Designing a minibinder against a Pseudomonadota surface antigen domain-containing protein

The target is a surface antigen domain-containing protein from Pseudomonadota, or possibly one domain of it.

Target sequence: MAIAIGGLFGAIAGNQIGQQLDEADRAMAGHSLQQSLETSPVGTASGWTNPDSGNSGQTVPTRTFATSNGTPCREFTTTVNVGGQSQEAYGTACRQADGSWKITN

Starting binder sequence: MTAFERMVKNASSEKMRKTAKRLIALAKKKGLDMEKLESGLAKLYKESPAGYIKPSGLIIDYLEVLIEQQLQ

Predicted structure:
């Protein structure tokens, strides 16, 4: 089941599975998302693993488009594995002038 | 160097490099505005902070978007 969210980790963190992510997991996931959106081609997964918690996740960009002023945006899916369970979410993010990505859902 | 040359050089796999070259060749064959395409790619490199990962997969997909916009 895909979840549309107004903040990727807000929806994941608000459900029972997402609440099992610790602070280090969330930092790794955020960094991995930024890296995926910048470097992965559409359809290519990249991810993170936290060996201390055993949790992991991955992100796949699914579509790239541009706003009317030329700003690159990408749709993506993210999977988080925690406690032997997985949760899938989707989102949209747009690239900021400093090269970071802001989730815009 | 041009943004096209940088995109090809920075491709992280041979598959990505071939895709980048194919898109450049397609744009030339279709007679598209190559200076406008190059300028759009160059903006992404300029808007990357020092020390950040280069926009390797993104820039190839972004070129495809720009090409599609000129073909409309």
């Amino acid at each position: 089941m895909a979840i549309a969210i107004g903040g990727l980790f807000g929806a994941i963190a608000g459900n029972q599975i997402g609440q099992q992510l610790d602070e280090a997991d969330r930092a790794m996931a955020g960094h991995s998302l930024q890296q995926s959106l910048e470097t992965s081609p559409v359809g290519t997964a990249s991810g993170w693993t936290n060996p201390d918690s055993g949790n992991s996740g991955q992100t796949v960009p699914t579509r790239t488009f541009a706003t009317s002023n030329g700003t690159p945006c990408r749709e993506f899916t993210t999977t988080v594995n925690v406690g032997g369970q997985s949760q899938e979410a989707y989102g949209t993010a747009c690239r900021q002038a400093d090269g970071s990505w802001k989730i815009t859902n | 160097m041009t943004a096209f040359e940088r995109m090809v050089k920075n491709a992280s796999s041979e598959k990505m490099r071939k895709t980048a070259k194919r898109l450049i060749a397609l744009a030339k064959k279709k007679g598209l505005d190559m200076e406008k395409l190059e300028s759009g790619l160059a903006k992404l490199y300029k808007e990357s902070p020092a020390g950040y990962i280069k926009p390797s997969g993104l820039i190839i997909d972004y070129l495809e978007v720009l090409i599609e916009q000129q073909l409309q």

All structures and binding effects here are computed, not measured, and may be mistaken.

With the starting binder as the reference, what do L44M and Y62L do? L44 rests on the target's P72 and R95, and Y62 touches P72 and hydrogen-bonds to the backbone of G70. The predicted effect is strongly negative. Both replacements keep the packing, but the bond to G70 goes, as does a backbone hydrogen bond between position 44 and R95. Either mutation could be responsible.

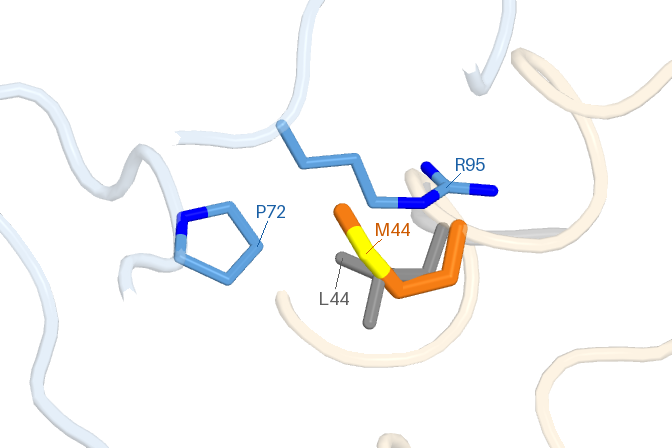
L44M beside the target's P72 and R95, with the old side chain gray, the new one orange and target residues blue. Throughout, dashed lines are the polar contacts of just the one model drawn; the discussion ignores those that don't recur across predictions.

What happens with E47K and D61Q? E47 touches the target's A97 and forms a backbone hydrogen bond with G99, while D61 touches T64, bonds to the V42 backbone and makes a salt bridge with R74. This step is strongly negative in the prediction, and the binder finds no reliable placement. Removing two acids and adding a lysine may suit this arginine-bearing surface poorly.

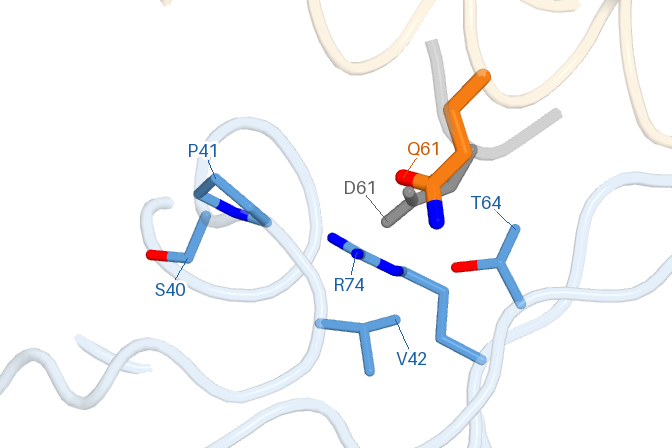
D61Q with the target's V42, T64 and R74.

How do E47F and D61K fare, replacing the same acids beside the target's A97 and R74? Again the predicted effect is strongly negative, with no dependable bound structure. Lysine could be repelled by R74, though the bulky F47 may also contribute.

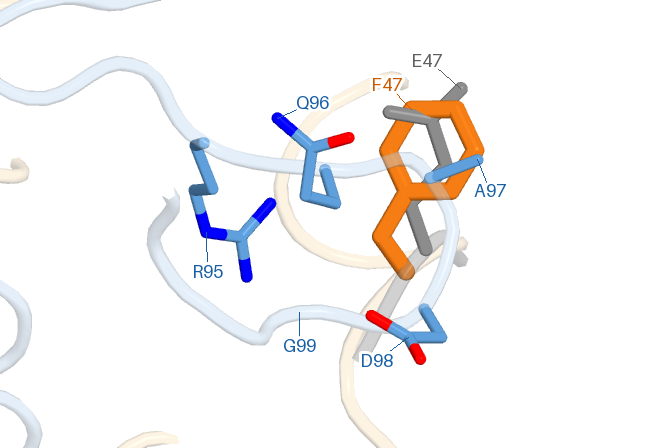
E47F, laid onto the reference pose, near the target's R95, A97 and G99.

What follows from P55K and L58W? P55 lies against the target's E38, and L58 contacts E38, R74 and W101. The pair has a large negative predicted effect. W58 hydrogen-bonds to E38 and also reaches P72 and R95, but K55 only brushes T39, and the binder's E47 loses A97 and G99. Tryptophan may be large enough to shift the binder, although the loop mutation could also be the cause.

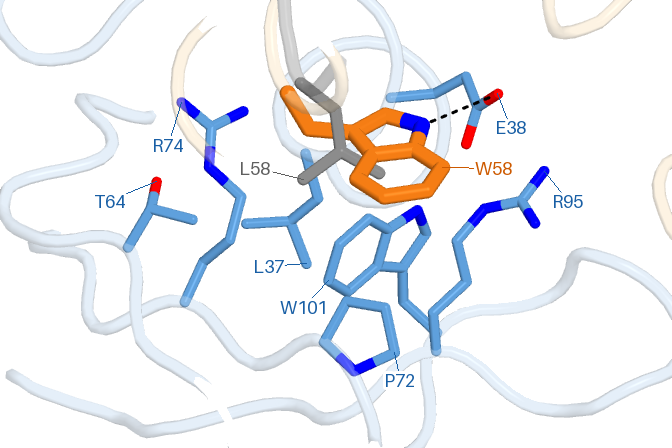
L58W among the target's E38, P72, R74, R95 and W101.

What about E47S and L58F, where glutamate meets the target's A97 and G99 and leucine meets E38, R74 and W101? The predicted effect is positive, and this design becomes the reference. F58 keeps those neighbors and adds T64, P72 and R95. S47 hydrogen-bonds to R95, and the binder's S48 to E38. A flat ring plausibly fills this pocket of arginines and tryptophan better than leucine, but the credit cannot be divided between the mutations.

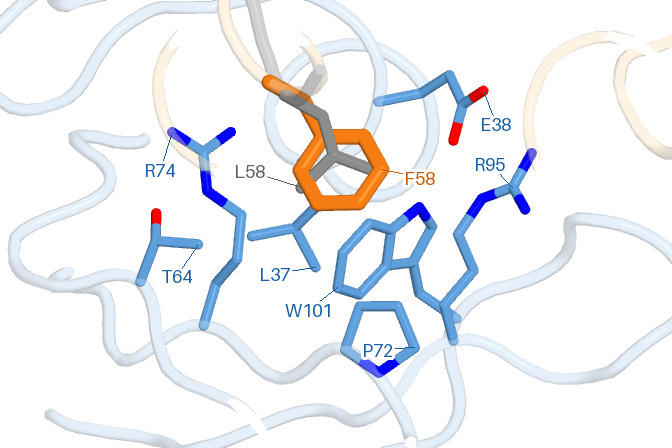
L58F surrounded by the target's E38, T64, P72, R74, R95 and W101.

What comes of S56N and G57S? S56 grazes the target's T39, and G57 hydrogen-bonds to it, backbone to backbone. The computed effect is negative. N56 has no lasting contact, while S57 still bonds to T39 and now presses on S40 and P41. The binder's F58 loses T64 and D61 loses its bond to V42, suggesting that a side chain at 57 nudges the helix aside.

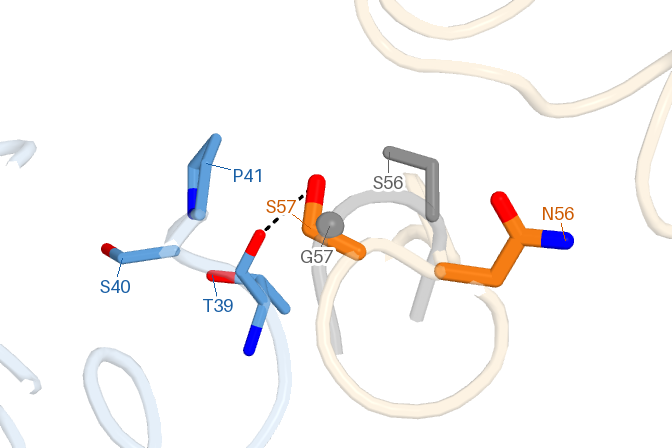
G57S and S56N beside the target's T39, S40 and P41.

And if S56N is paired with G57V, at the same spot beside the target's T39? Here the predicted effect is strongly negative. N56 bonds to E38, and V57 lies against T39, S40 and P41 without glycine's hydrogen bond. Only position 57 differs from the previous step, so valine is less suitable than serine, probably because its branched side chain crowds the target.

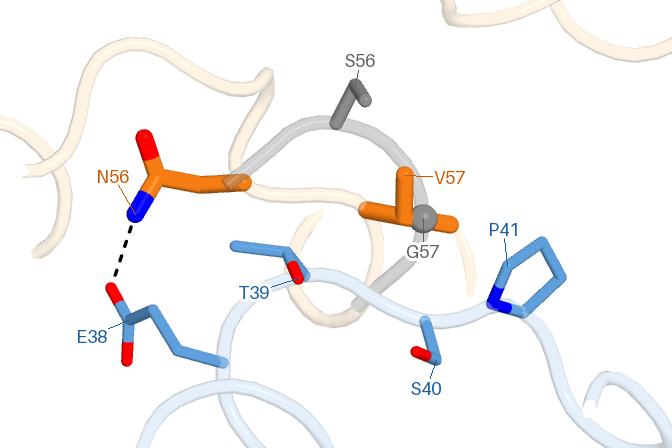
G57V and S56N with the target's E38, T39, S40 and P41.

How does the binder take L44F and S47N, which replace two residues hydrogen-bonded to the target's R95? The prediction comes out negative. F44 touches P72 and R95, but N47 makes no stable contact and both bonds disappear. Their loss may outweigh the added packing.

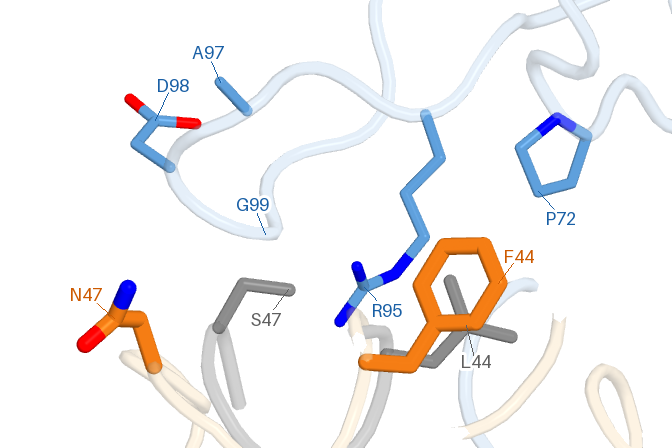
L44F and S47N near the target's P72, R95 and D98.

What do G51S and I53P bring to the binder's loop? G51 has no steady partner, and I53 only skims the target's T39. Their predicted effect is positive, and both enter the reference. S51 stays off the target, P53 settles against Q35, and the binder's Y62 gains contact with A66. Both mutations restrict backbone freedom, so they may help hold the loop in shape.

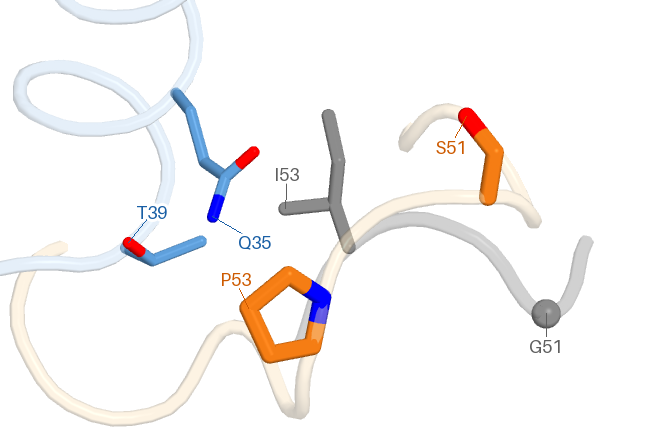
I53P and G51S near the target's Q35 and T39, with the old binder laid onto the new pose.

What is the result of G57S with V65W? G57 bonds to the target's T39, and V65 sits on the strand residues T64 and F65. The predicted effect is strongly negative, leaving no convincing complex. Serine at 57 has already appeared in a less severe loss, so tryptophan's bulk may add to the trouble.

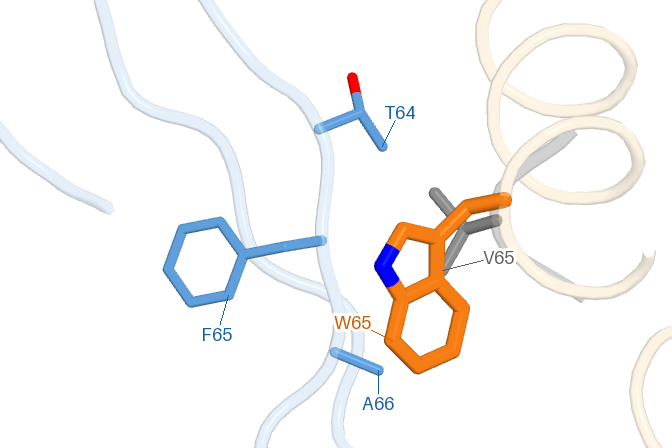
V65W at the target's T64, F65 and A66.

Where do F58M and Y62G lead? F58 fills the pocket around the target's R74, R95 and W101, while Y62 covers A66 and P72 and bonds to G70. They have a strongly negative predicted effect, and the binding position becomes uncertain. Removing both rings probably strips away much of the central packing, and glycine may loosen the helix.

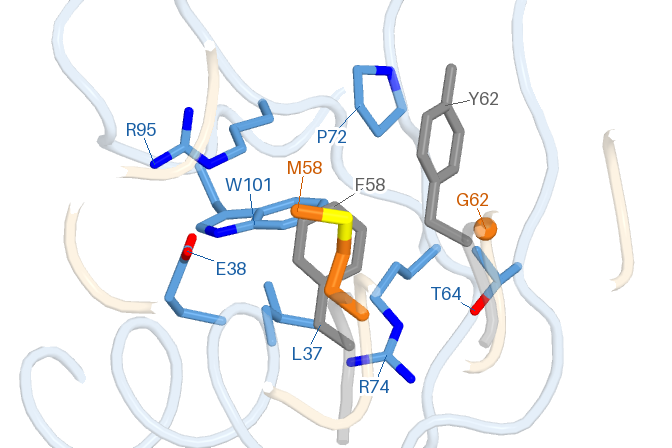
F58M and Y62G, with the target's P72, R74, R95 and W101.

What do D61G and Y62F change? D61 pairs with the target's R74 and contacts V42 and T64, and Y62 contacts A66, P72 and G70. The predicted effect is about neutral, so the reference stays. G61 makes no steady contact, while F62 keeps A66 and P72 without the bond to G70. In this combination the salt bridge and hydroxyl are dispensable, which suggests that the ring is what matters at 62.

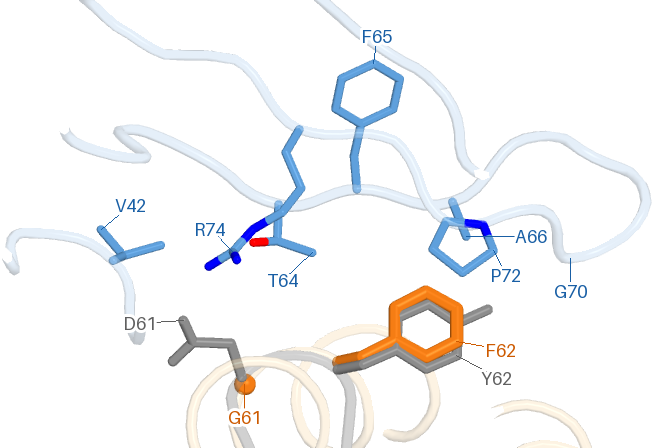
Y62F and D61G near the target's V42, A66, G70, P72 and R74.

How about P49N and Y62L, with proline resting on the target's E38 and tyrosine spanning A66, P72 and G70? A large negative effect is predicted. N49 falls out of contact, L62 keeps only P72, and the binder's S48 and Y52 both lose E38. Leucine probably covers less than a ring, and removing proline may unsettle the loop.

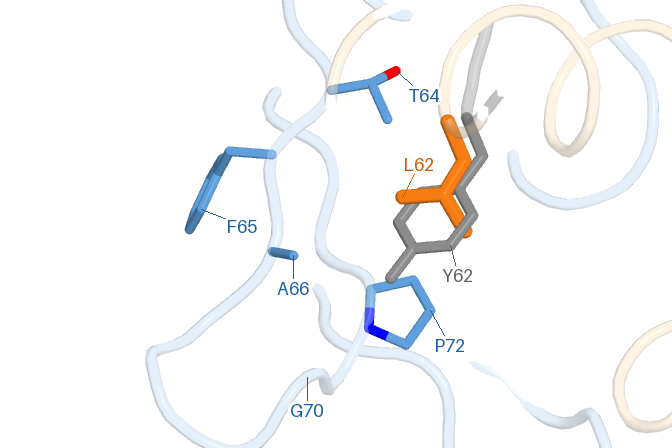
Y62L beside the target's A66, G70 and P72.

What happens under P53L and F58Q? P53 touches the target's Q35, and F58 occupies the pocket at W101. The predicted effect is sharply negative, with no trustworthy placement. Polar glutamine is likely a poor substitute for the ring, though the loop also loses a proline.

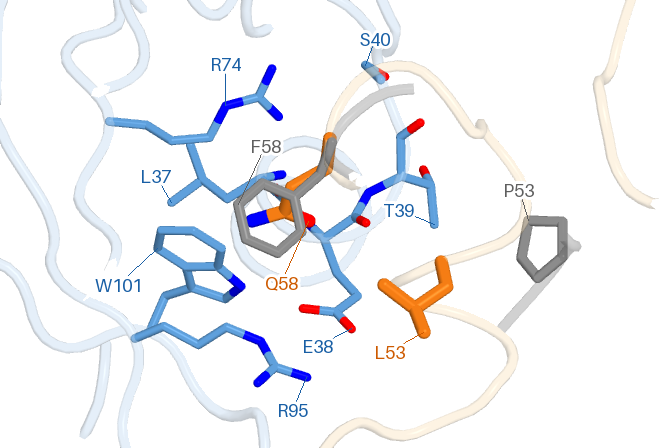
F58Q and P53L, laid onto the reference pose, with the target's E38, R74, R95 and W101.

What do G40E and P55A do? The binder's G40 has no steady target contact, and P55 lightly brushes the target's E38 and T39. The predicted effect is positive, making this the new reference. E40 stays clear of the target and A55 just grazes T39, so the contacts do not explain the gain. Replacing glycine may stabilize the helix at 40.

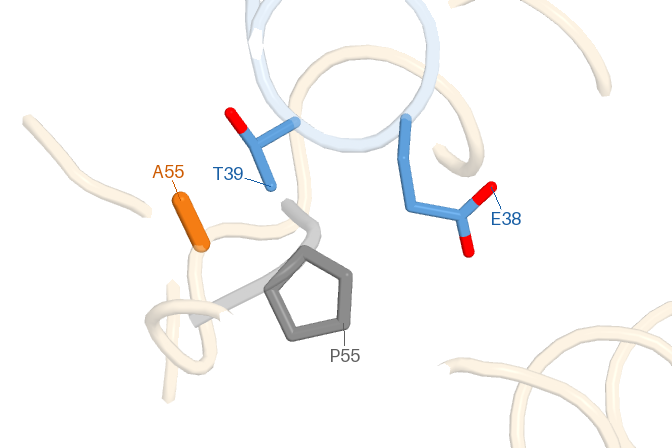
P55A next to the target's E38 and T39.

How do F58V and V65Y turn out, given F58 in the target's pocket and V65 on its T64 and F65? The computed effect is strongly negative. V58 keeps E38, R74 and W101 but no longer reaches T64, P72 or R95. Y65 shifts to F65 and A66, bonding to the A66 backbone. That bond apparently cannot offset an underfilled pocket or the extra bulk at 65.

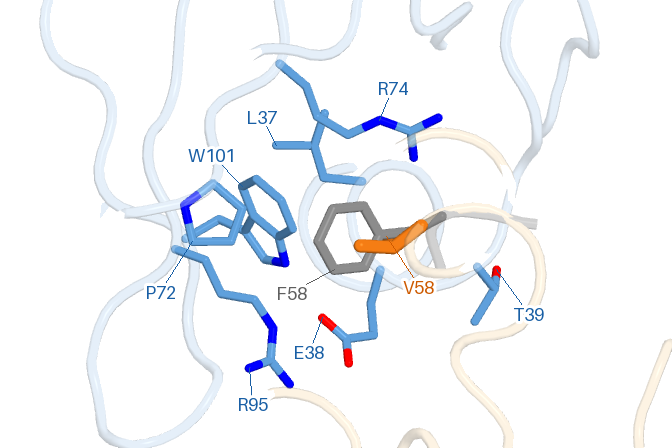
F58V with the target's E38, P72, R74, R95 and W101.

What follows from V8L and A55G? V8 has no lasting target contact, and A55 only skims the target's T39. The predicted effect is roughly nil, and neither is kept. L8 and G55 behave like the residues they replace, while the binder's S56 gains a bond to the E38 backbone. Neither side chain appears to carry much of the interface.

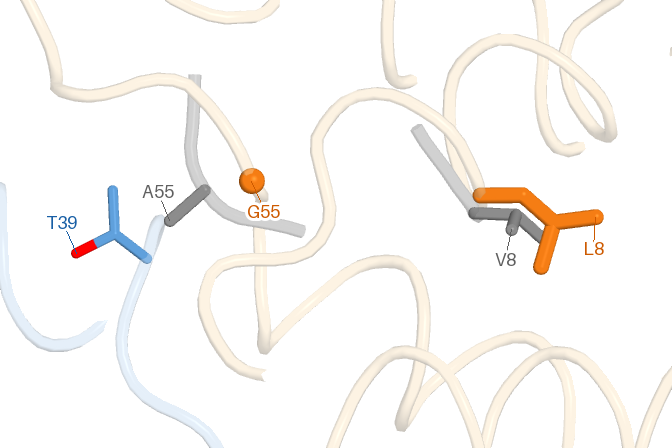
A55G and V8L, with the target's T39.

What do P49H and F58Y do? P49 lies on the target's E38 and G99, and F58 spans the pocket from E38 to T64. For this pair the predicted effect is strongly negative. Y58 retains most of the pocket and hydrogen-bonds to R95 but loses T64. H49 makes no steady contact, and the binder's S48 loses its bond to E38. The hydroxyl may fit poorly, or the missing proline may be the cause.

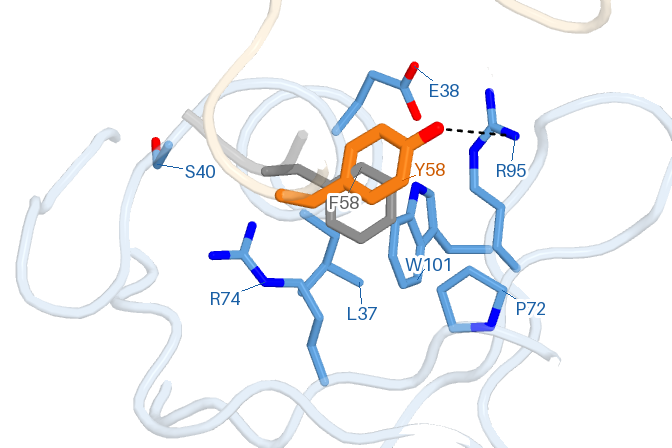
F58Y among the target's E38, P72, R74, R95 and W101.

The best design overall carries G40E, E47S, G51S, I53P, P55A and L58F. Its predicted effect relative to the start is strongly positive, and its interface is modelled with confidence.

Final binder sequence: MTAFERMVKNASSEKMRKTAKRLIALAKKKGLDMEKLESELAKLYKSSPASYPKASGFIIDYLEVLIEQQLQ

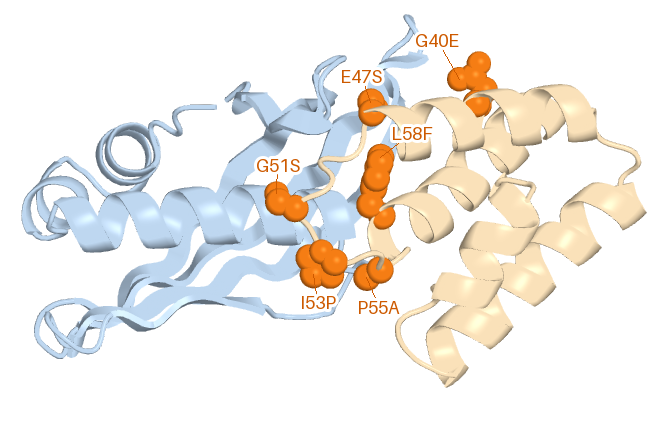
The final complex, with the target pale blue, the binder pale orange and side chains that differ from the start as orange spheres.

The predictions favor an interface centered on phenylalanine at binder position 58, in the pocket formed by the target's E38, T64, P72, R74, R95 and W101. Alongside it they favor an aromatic ring at 62 over the target's A66 and P72, glycine at 57 against T39, and a compact valine at 65 on T64 and F65. Aspartate at 61 complements the target's R74, although glycine is tolerated together with F62. At the edge, the preferred binder has L44 and S47 bonding to the target's R95, prolines at 49 and 53 against E38 and Q35, and a small residue at 55.

The predictions disfavor side chains at 57, bulky rings at 65, leucine or glycine at 62, long residues at 61 and departures from phenylalanine at 58. Since every step changes two residues, most of these preferences are inferred from pairs of mutations.